The target is a pyridoxamine 5'-phosphate oxidase N-terminal domain-containing protein from Pseudomonadota.

Target sequence: MNARGPGPDRAAIAAMLAAHHTLTLATCRDSLPWAATVFFASDADFNLYFVSDRRTRHAQDMAACPEVALAIDADPDGWHAVRGLQVAGTATLVAGTDRPRVLALYLEKFASVKALFEQPRSADEKIIASRLQHTDFWCVRPDYIRLVDNSKGFGFRIEWRPGGATAASPG

Starting binder: SNLYEELIAFFEQVRSLPFSSPNGLLIHFLLFFFKQPLRAADDDDDDDDDDDDEEEEEEEEAAAALRYVKKLYASL

Predicted complex (target, then binder):
């Protein structure tokens, strides 16, 4: 097991995050689980950022119970194409002082959204941009990430934990 | 009429539009983003007078988004 920083294992996780636009977030409040799909961006430390209105069930769940899980995958065309990320982490509302940085990071991933937000022209575009400007950002800080990648052998996995520890398991 | 039903119908119309197509990601993002606030429209919130102004504003915002994404789609 090699726990030293950004080798090929870390790069594989980063590539998966960069290649996907949505994640399925699992939340829980009062032992009642919930799942929601959100558009996300990530940073070099694998923090995951997304916008959600405070009144959504997953936002209310995260406010009450910040421990969450999430998955990033797509329907494969056969078992050999199964690839995905499983993440356990802690959700926090992005503080106002950090929001400009997070918004900039988020919009870099979604260039067409960035253009609309930064240079709205029509009345409808201005309404849309204003809504995005005022919607809360959330951050999931990962406590554990597992990458599954059957293209590298059945059951191939990479595991990651804070501090850069990774472990790859052949299938 | 029912804006939520119009959003869902348009989702159905564009469901196979790839994210990589021109404006595809933007169309899908806006439809997902503006669908969220409509969760409270028909549930347990009909007794909450404080939510009436927010619900009307959300409907106006969703209508603006729907008009905009329809223009984007028509331009393809």
């Amino acid at each position: 097991m090699n726990a030293r920083g950004p080798g090929p294992d870390r790069a594989a996780i980063a590539a998966m995050l960069a290649a996907h636009h949505t994640l399925t977030l699992a939340t829980c409040r009062d032992s009642l689980p919930w799942a929601a799909t959100v558009f996300f961006a990530s940073d070099a430390d694998f923090n995951l950022y997304f916008v959600s209105d405070r009144r959504t069930r997953h936002a209310q769940d995260m406010a009450a119970c910040p421990e969450v899980a999430l998955a990033i995958d797509a329907d494969p065309d056969g078992w050999h194409a199964v690839r995905g990320l499983q993440v356990a982490g802690t959700a926090t509302l992005v503080a106002g002082t950090d929001r400009p940085r997070v918004l900039a990071l988020y919009l870099e991933k979604f260039a067409s959204v960035k253009a609309l937000f930064e240079q709205p022209r029509s009345a409808d575009e201005k309404i849309i941009a204003s809504r995005l400007q005022h919607t809360d950002f959330w951050c999931v800080r990962p406590d554990y990430i597992r990458l599954v990648d059957n293209s590298k052998g059945f059951g191939f996995r990479i595991e990651w934990r804070p501090g850069g520890a990774t472990a790859a398991s052949p299938g | 009429s029912n804006l939520y039903e119009e959003l869902i119908a348009f989702f159905e119309q564009v469901r196979s539009l790839p994210f990589s197509s021109p404006n595809g990601l933007l169309i899908h993002f806006l439809l997902f983003f503006f669908k969220q606030p409509l969760r409270a429209a028909d549930d347990d919130d009909d007794d909450d007078d404080d939510d009436d102004d927010e619900e009307e504003e959300e409907e106006e915002e969703a209508a603006a988004a729907l008009r905009y994404v329809k223009k984007l789609y028509a331009s393809l």

Every structure and binding change here is computed, not measured, and reflects how a prediction model rates each variant's interface.

## Round 1: F19Q, H28D

The binder's Phe19 rests against the target's His21 and Phe39, while its His28 only grazes Phe39. With F19Q and H28D, predicted binding is reduced. Gln19 keeps just a faint touch on His21, and Asp28 stays marginal, so the lost nonpolar cover is the likelier cause.

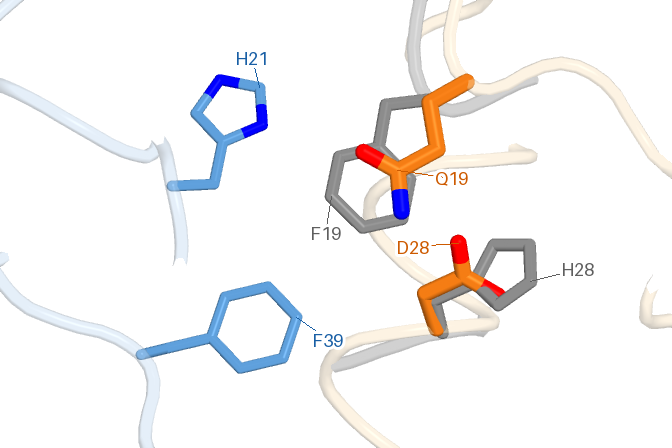
F19Q and H28D beside the target's His21 and Phe39, with old side chains gray, new ones orange and target residues blue. The close-ups each come from a single predicted structure, whose polar contacts are dashed; a bond that most other predictions lack is treated as absent in the text.

## Round 2: E54D, E58F, E61M

These replacements alter three binder glutamates: Glu54 brushes the target's Arg55, Glu58 forms a salt bridge with it, and Glu61 bridges to Arg131 while lying against Ile127. Predicted binding drops. Asp54 loses touch, Phe58 hardly reaches the arginines, and Met61 keeps only the packing. The two missing salt bridges probably explain it.

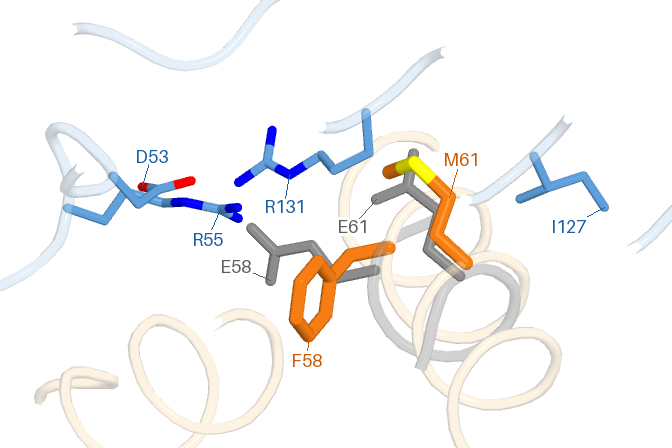
E61M and E58F with the target's Asp53, Arg55, Ile127 and Arg131.

## Round 3: F29W, R39D, D49E

The binder's Phe29 sits among the target's Phe39, Tyr106 and Val113. Its Arg39 is near the like-charged target Arg55, and Asp49 has no stable partner. Predicted binding is essentially unchanged, so the starting design remains the current lead. Trp29 adds a contact with Leu132 and a hydrogen bond to Tyr106, but the binder's Leu30 leaves the target's Leu116, perhaps offsetting the gain. Asp39 and Glu49 make no lasting contact.

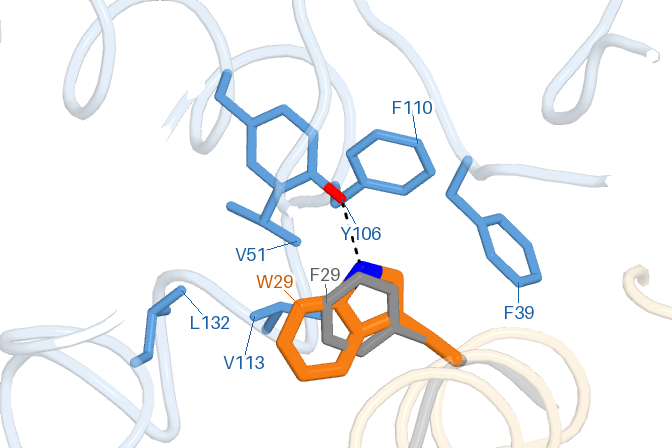
F29W among target residues including Phe39, Tyr106, Val113 and Leu132.

## Round 4: L25S, R67S

The binder's Leu25 lies against the target's His21, Phe39 and Phe110, and its Arg67 pairs with Asp124. Turning both into serine greatly reduces predicted binding. The model cannot place this binder reliably, so there are no new contacts to read. Losing the hydrophobic anchor, the salt bridge or both could be responsible.

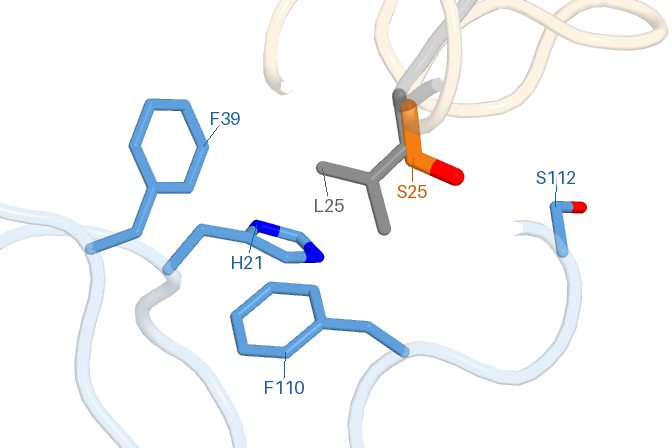
L25S with the target's His21, Phe39, Phe110 and Ser112.

## Round 5: L26V, F29A

The binder's Leu26 meets the target's Ser112 and Val113, next to the aromatic site that holds its Phe29. Predicted binding falls sharply. Val26 keeps both partners, but Ala29 reaches only Phe39, giving up Tyr106 and Val113. The space vacated by the ring is the leading suspect.

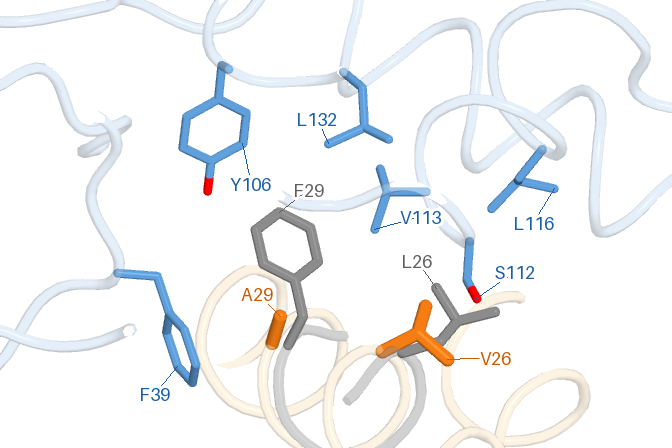
L26V and F29A near target residues including Phe39, Tyr106, Ser112 and Val113.

## Round 6: Q36D, P37I, E54Q

On the binder, Gln36 touches the target's Thr56, Pro37 leans on Arg131, and Glu54 skims Arg55. Predicted binding is improved, and this becomes the current lead. Ile37 still meets Arg131, while Asp36 and Gln54 make only faint contacts. Elsewhere, the binder's Ala40 reaches Thr56 and its Glu58 gains a salt bridge to Arg131. Removing a proline may let the helix settle better, though no replacement is tested alone.

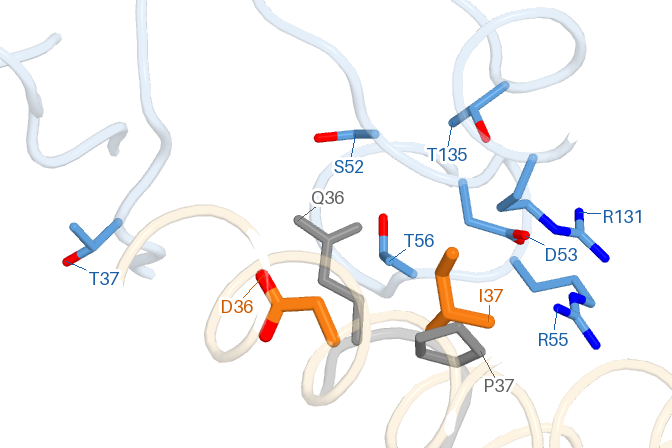
Q36D and P37I near target residues including Arg55, Thr56 and Arg131.

## Round 7: F32L, F33A

The binder's Phe32 covers the target's Thr37 and Phe39, and its Phe33 nestles among Val51, Arg131, Leu132 and Thr135. The result is a large reduction in predicted binding. Leu32 retains Phe39, whereas Ala33 loses every partner, which points to the emptied pocket as the main cost.

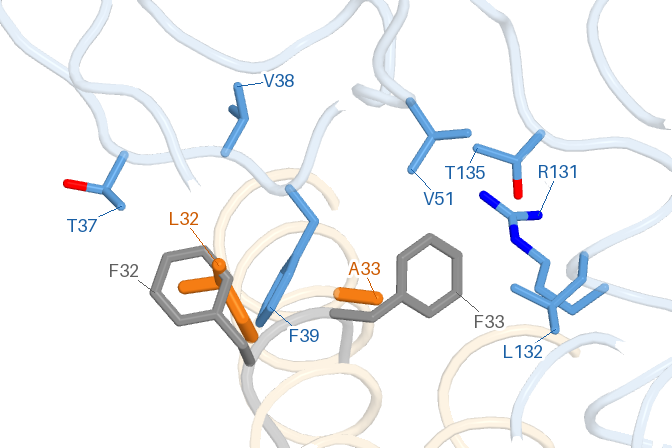
F33A and F32L with target residues including Thr37, Phe39, Val51, Arg131 and Leu132.

## Round 8: E58D, Y68H

The binder's Glu58 bridges to the target's Arg55 and Arg131 but sits close to the acidic Asp53. Its Tyr68 contacts Leu116, Glu125 and Ile128, with a hydrogen bond to Glu125. The pair improves predicted binding and is carried forward. Asp58 keeps both bridges without crowding Asp53, plausibly easing repulsion. His68 holds Glu125 and Ile128 without the hydrogen bond, and the binder's Asp43 gains one to the target's Arg57 backbone.

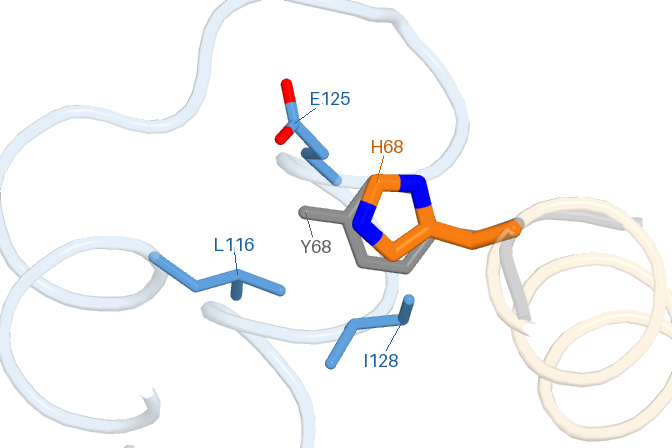
Y68H with the target's Leu116, Glu125 and Ile128.

## Round 9: F32S, D44N

Here the replacements affect the binder's Phe32, over the target's Thr37 and Phe39, and its loop residue Asp44, against Arg55. Predicted binding holds about level, and the current lead stays. Ser32 scarcely reaches Phe39, while Asn44 hydrogen-bonds to Gln60 and the Arg55 backbone, and neighboring Asp43 loses contacts. Either the ring at 32 is dispensable or the new bonds compensate.

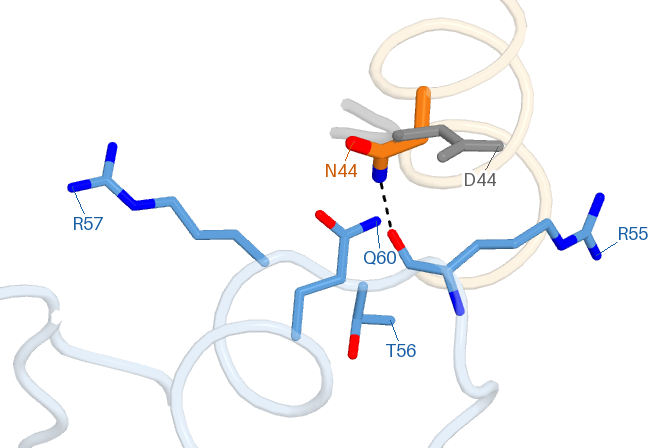
D44N with the target's Arg55, Thr56, Arg57 and Gln60.

## Round 10: D45G, E61R

The binder's Asp45 forms a salt bridge with the target's Arg29, as its Glu61 does with Arg131. This time predicted binding is reduced. Gly45 detaches, and Arg61 keeps the packing but sets a positive charge beside Arg131. Both changes probably spoil the charge match.

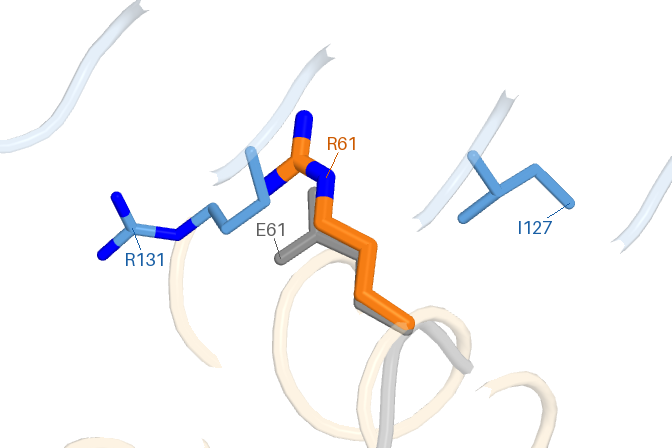
E61R with the target's Ile127 and Arg131.

## Round 11: F34L, A40M, R67L

The binder's Phe34 lies on the target's Ile128 and Arg131, Ala40 fits against Asp53, Arg55 and Thr56, and Arg67 pairs with Asp124. Predicted binding is much reduced. Leu34 and Met40 make no lasting contact, and Leu67 only brushes Asp124, though the binder's Lys71 picks up that salt bridge. Leucine may lack the ring's reach, and methionine may be too bulky for its spot.

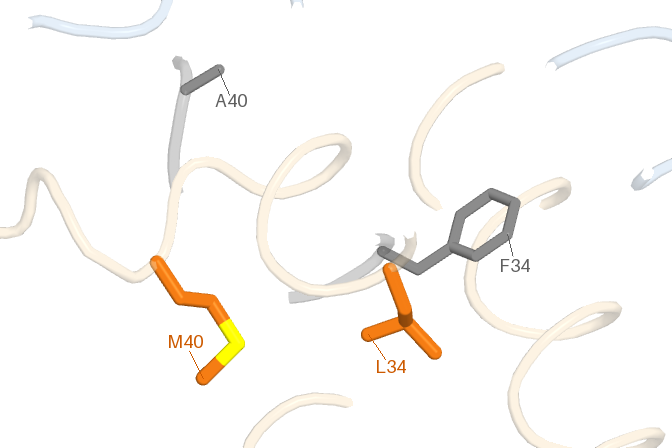
A40M and F34L, with the old binder overlaid on the new pose and no target residue near enough to draw.

## Round 12: Q54Y, D58E, H68R

The binder's Gln54 grazes the target's Arg55 and Arg131, Asp58 bridges to both, and His68 touches Glu125 and Ile128. Together the replacements reduce predicted binding. Tyr54 stays peripheral and Glu58 keeps both bridges. Arg68 pairs with Glu125 but approaches the target's Arg121. That repulsion, along with contacts lost by the binder's Asp43, may outweigh the new bridge.

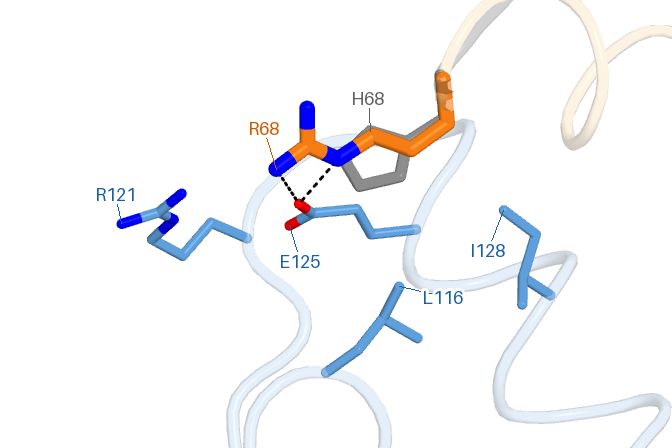
H68R with the target's Leu116, Arg121, Glu125 and Ile128.

## Round 13: L26F, F34I, D58E

The binder's Leu26 now contacts the target's Ser112, Val113 and Leu116, with Phe34 on Ile128 and Arg131, and Asp58 bridging Arg55 and Arg131. A steep fall in predicted binding follows. Phe26 keeps the same partners, Glu58 again nears Asp53, and Ile34 loses contact. This echoes Leu34, suggesting the position needs its ring.

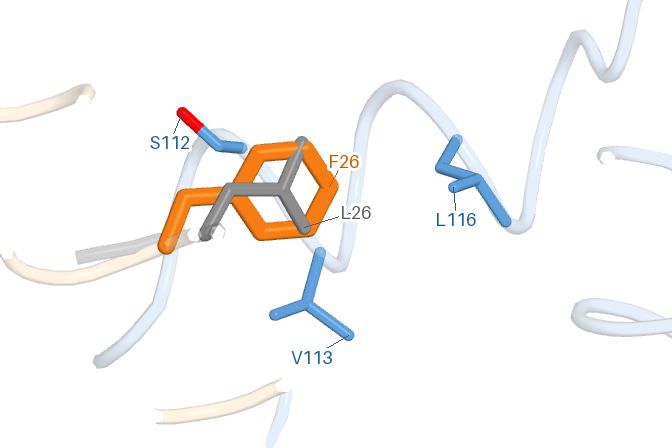
L26F with the target's Ser112, Val113 and Leu116.

## Round 14: F19M, F29W, L30A

The binder's Phe19 rests on the target's His21 and Phe39, Phe29 sits among Phe39, Tyr106 and Val113, and Leu30 touches Ile128. Predicted binding improves, making this the current lead. Met19 preserves both contacts. Trp29 hydrogen-bonds to Tyr106 and extends to Leu132 and Ile128, which Ala30 no longer reaches. Tryptophan brought no net gain in round 3, so a smaller neighbor may give it room, although other changes could contribute.

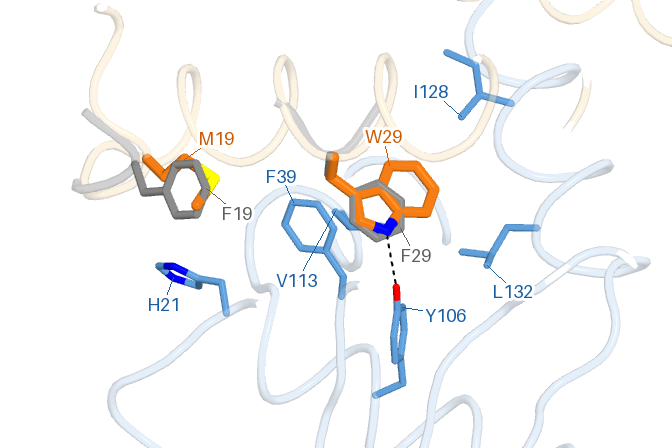
F29W and F19M with target residues including His21, Phe39, Tyr106, Ile128 and Leu132.

## Round 15: R39D, D43M, E61V

The binder's Arg39 has no stable partner, Asp43 hydrogen-bonds to the target's Arg57 backbone and Gln60, and Glu61 bridges to Arg131. The variant shows reduced predicted binding. Asp39 stays unpaired, while Met43 and Val61 still lie against the target but lose those polar links. The binder's Asp45 also releases Arg29. Nonpolar contact seems a poor substitute here.

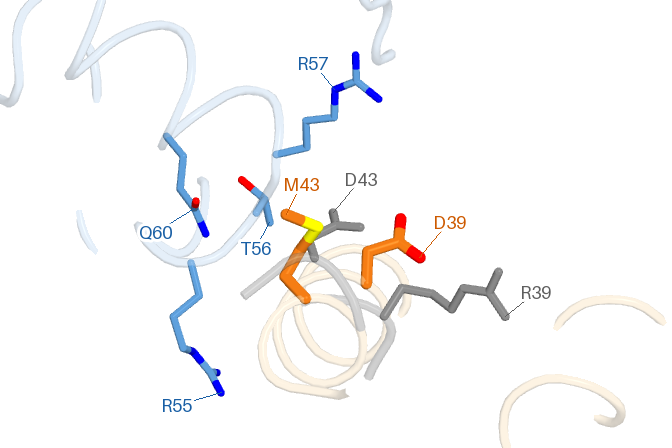
D43M and R39D with the target's Arg55, Thr56, Arg57 and Gln60.

## Round 16: D43M, E60R, E61V

The binder's Asp43, at the target's Arg57, and Glu61, at Arg131, are replaced again, now with the unpaired Glu60. Predicted binding is reduced. Met43 detaches entirely, Arg60 reaches Ile127, and Val61 packs without a salt bridge. The missing acids are again the likely cause.

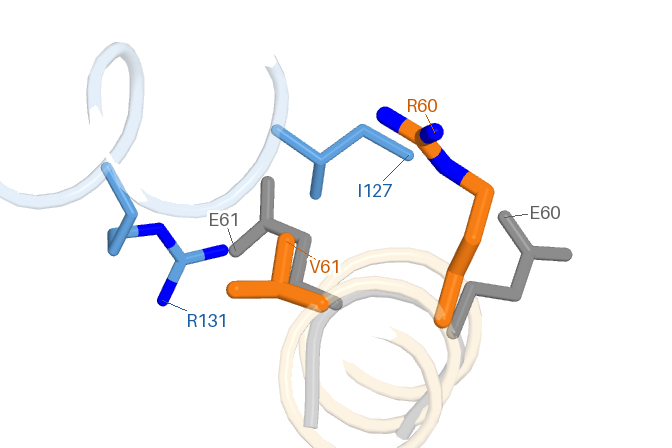
E61V and E60R with the target's Ile127 and Arg131.

## What the predictions favor

The best design comes from round 14 and carries F19M, F29W, L30A, Q36D, P37I, E54Q, E58D and Y68H. Its interface is confidently modelled, and its predicted binding is greatly improved over the start.

Final binder: SNLYEELIAFFEQVRSLPMSSPNGLLIHWALFFFKDILRAADDDDDDDDDDDDQEEEDEEEAAAALRHVKKLYASL

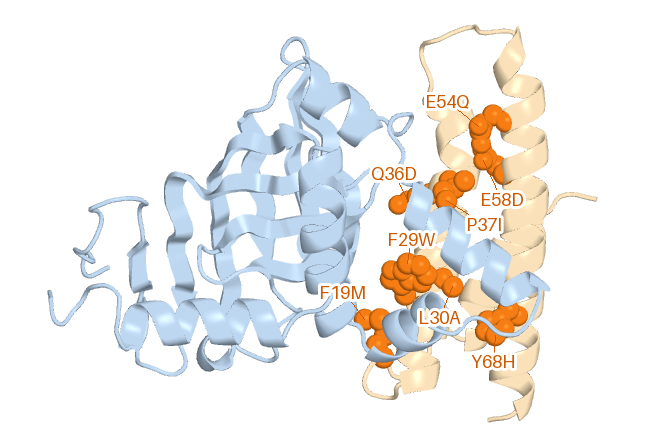
The final complex, with the target pale blue, the binder pale orange and side chains that differ from the start as orange spheres.

Since every round combines replacements, these preferences are inferences. The predictions favor a core of aromatic side chains on one binder helix: Trp29 by the target's Phe39 and Tyr106, perhaps helped by a small residue at 30; Phe33 against Val51 and Leu132; and Phe34 on Ile128 and Arg131. Nonpolar residues at binder positions 19, 25 and 26 flank this core, while 32 appears more forgiving.

Around the core, they favor matched charges and hydrogen bonds: the binder's short Asp58 bridging the target's Arg55 and Arg131, Glu61 at Arg131, Asp45 at Arg29, Asp43 at the Arg57 backbone, and Arg67 at Asp124. They weigh against shrinking the binder's rings at 29, 33 or 34, swapping its interface acids for nonpolar residues, and placing positive charge beside the target's Arg121 or Arg131.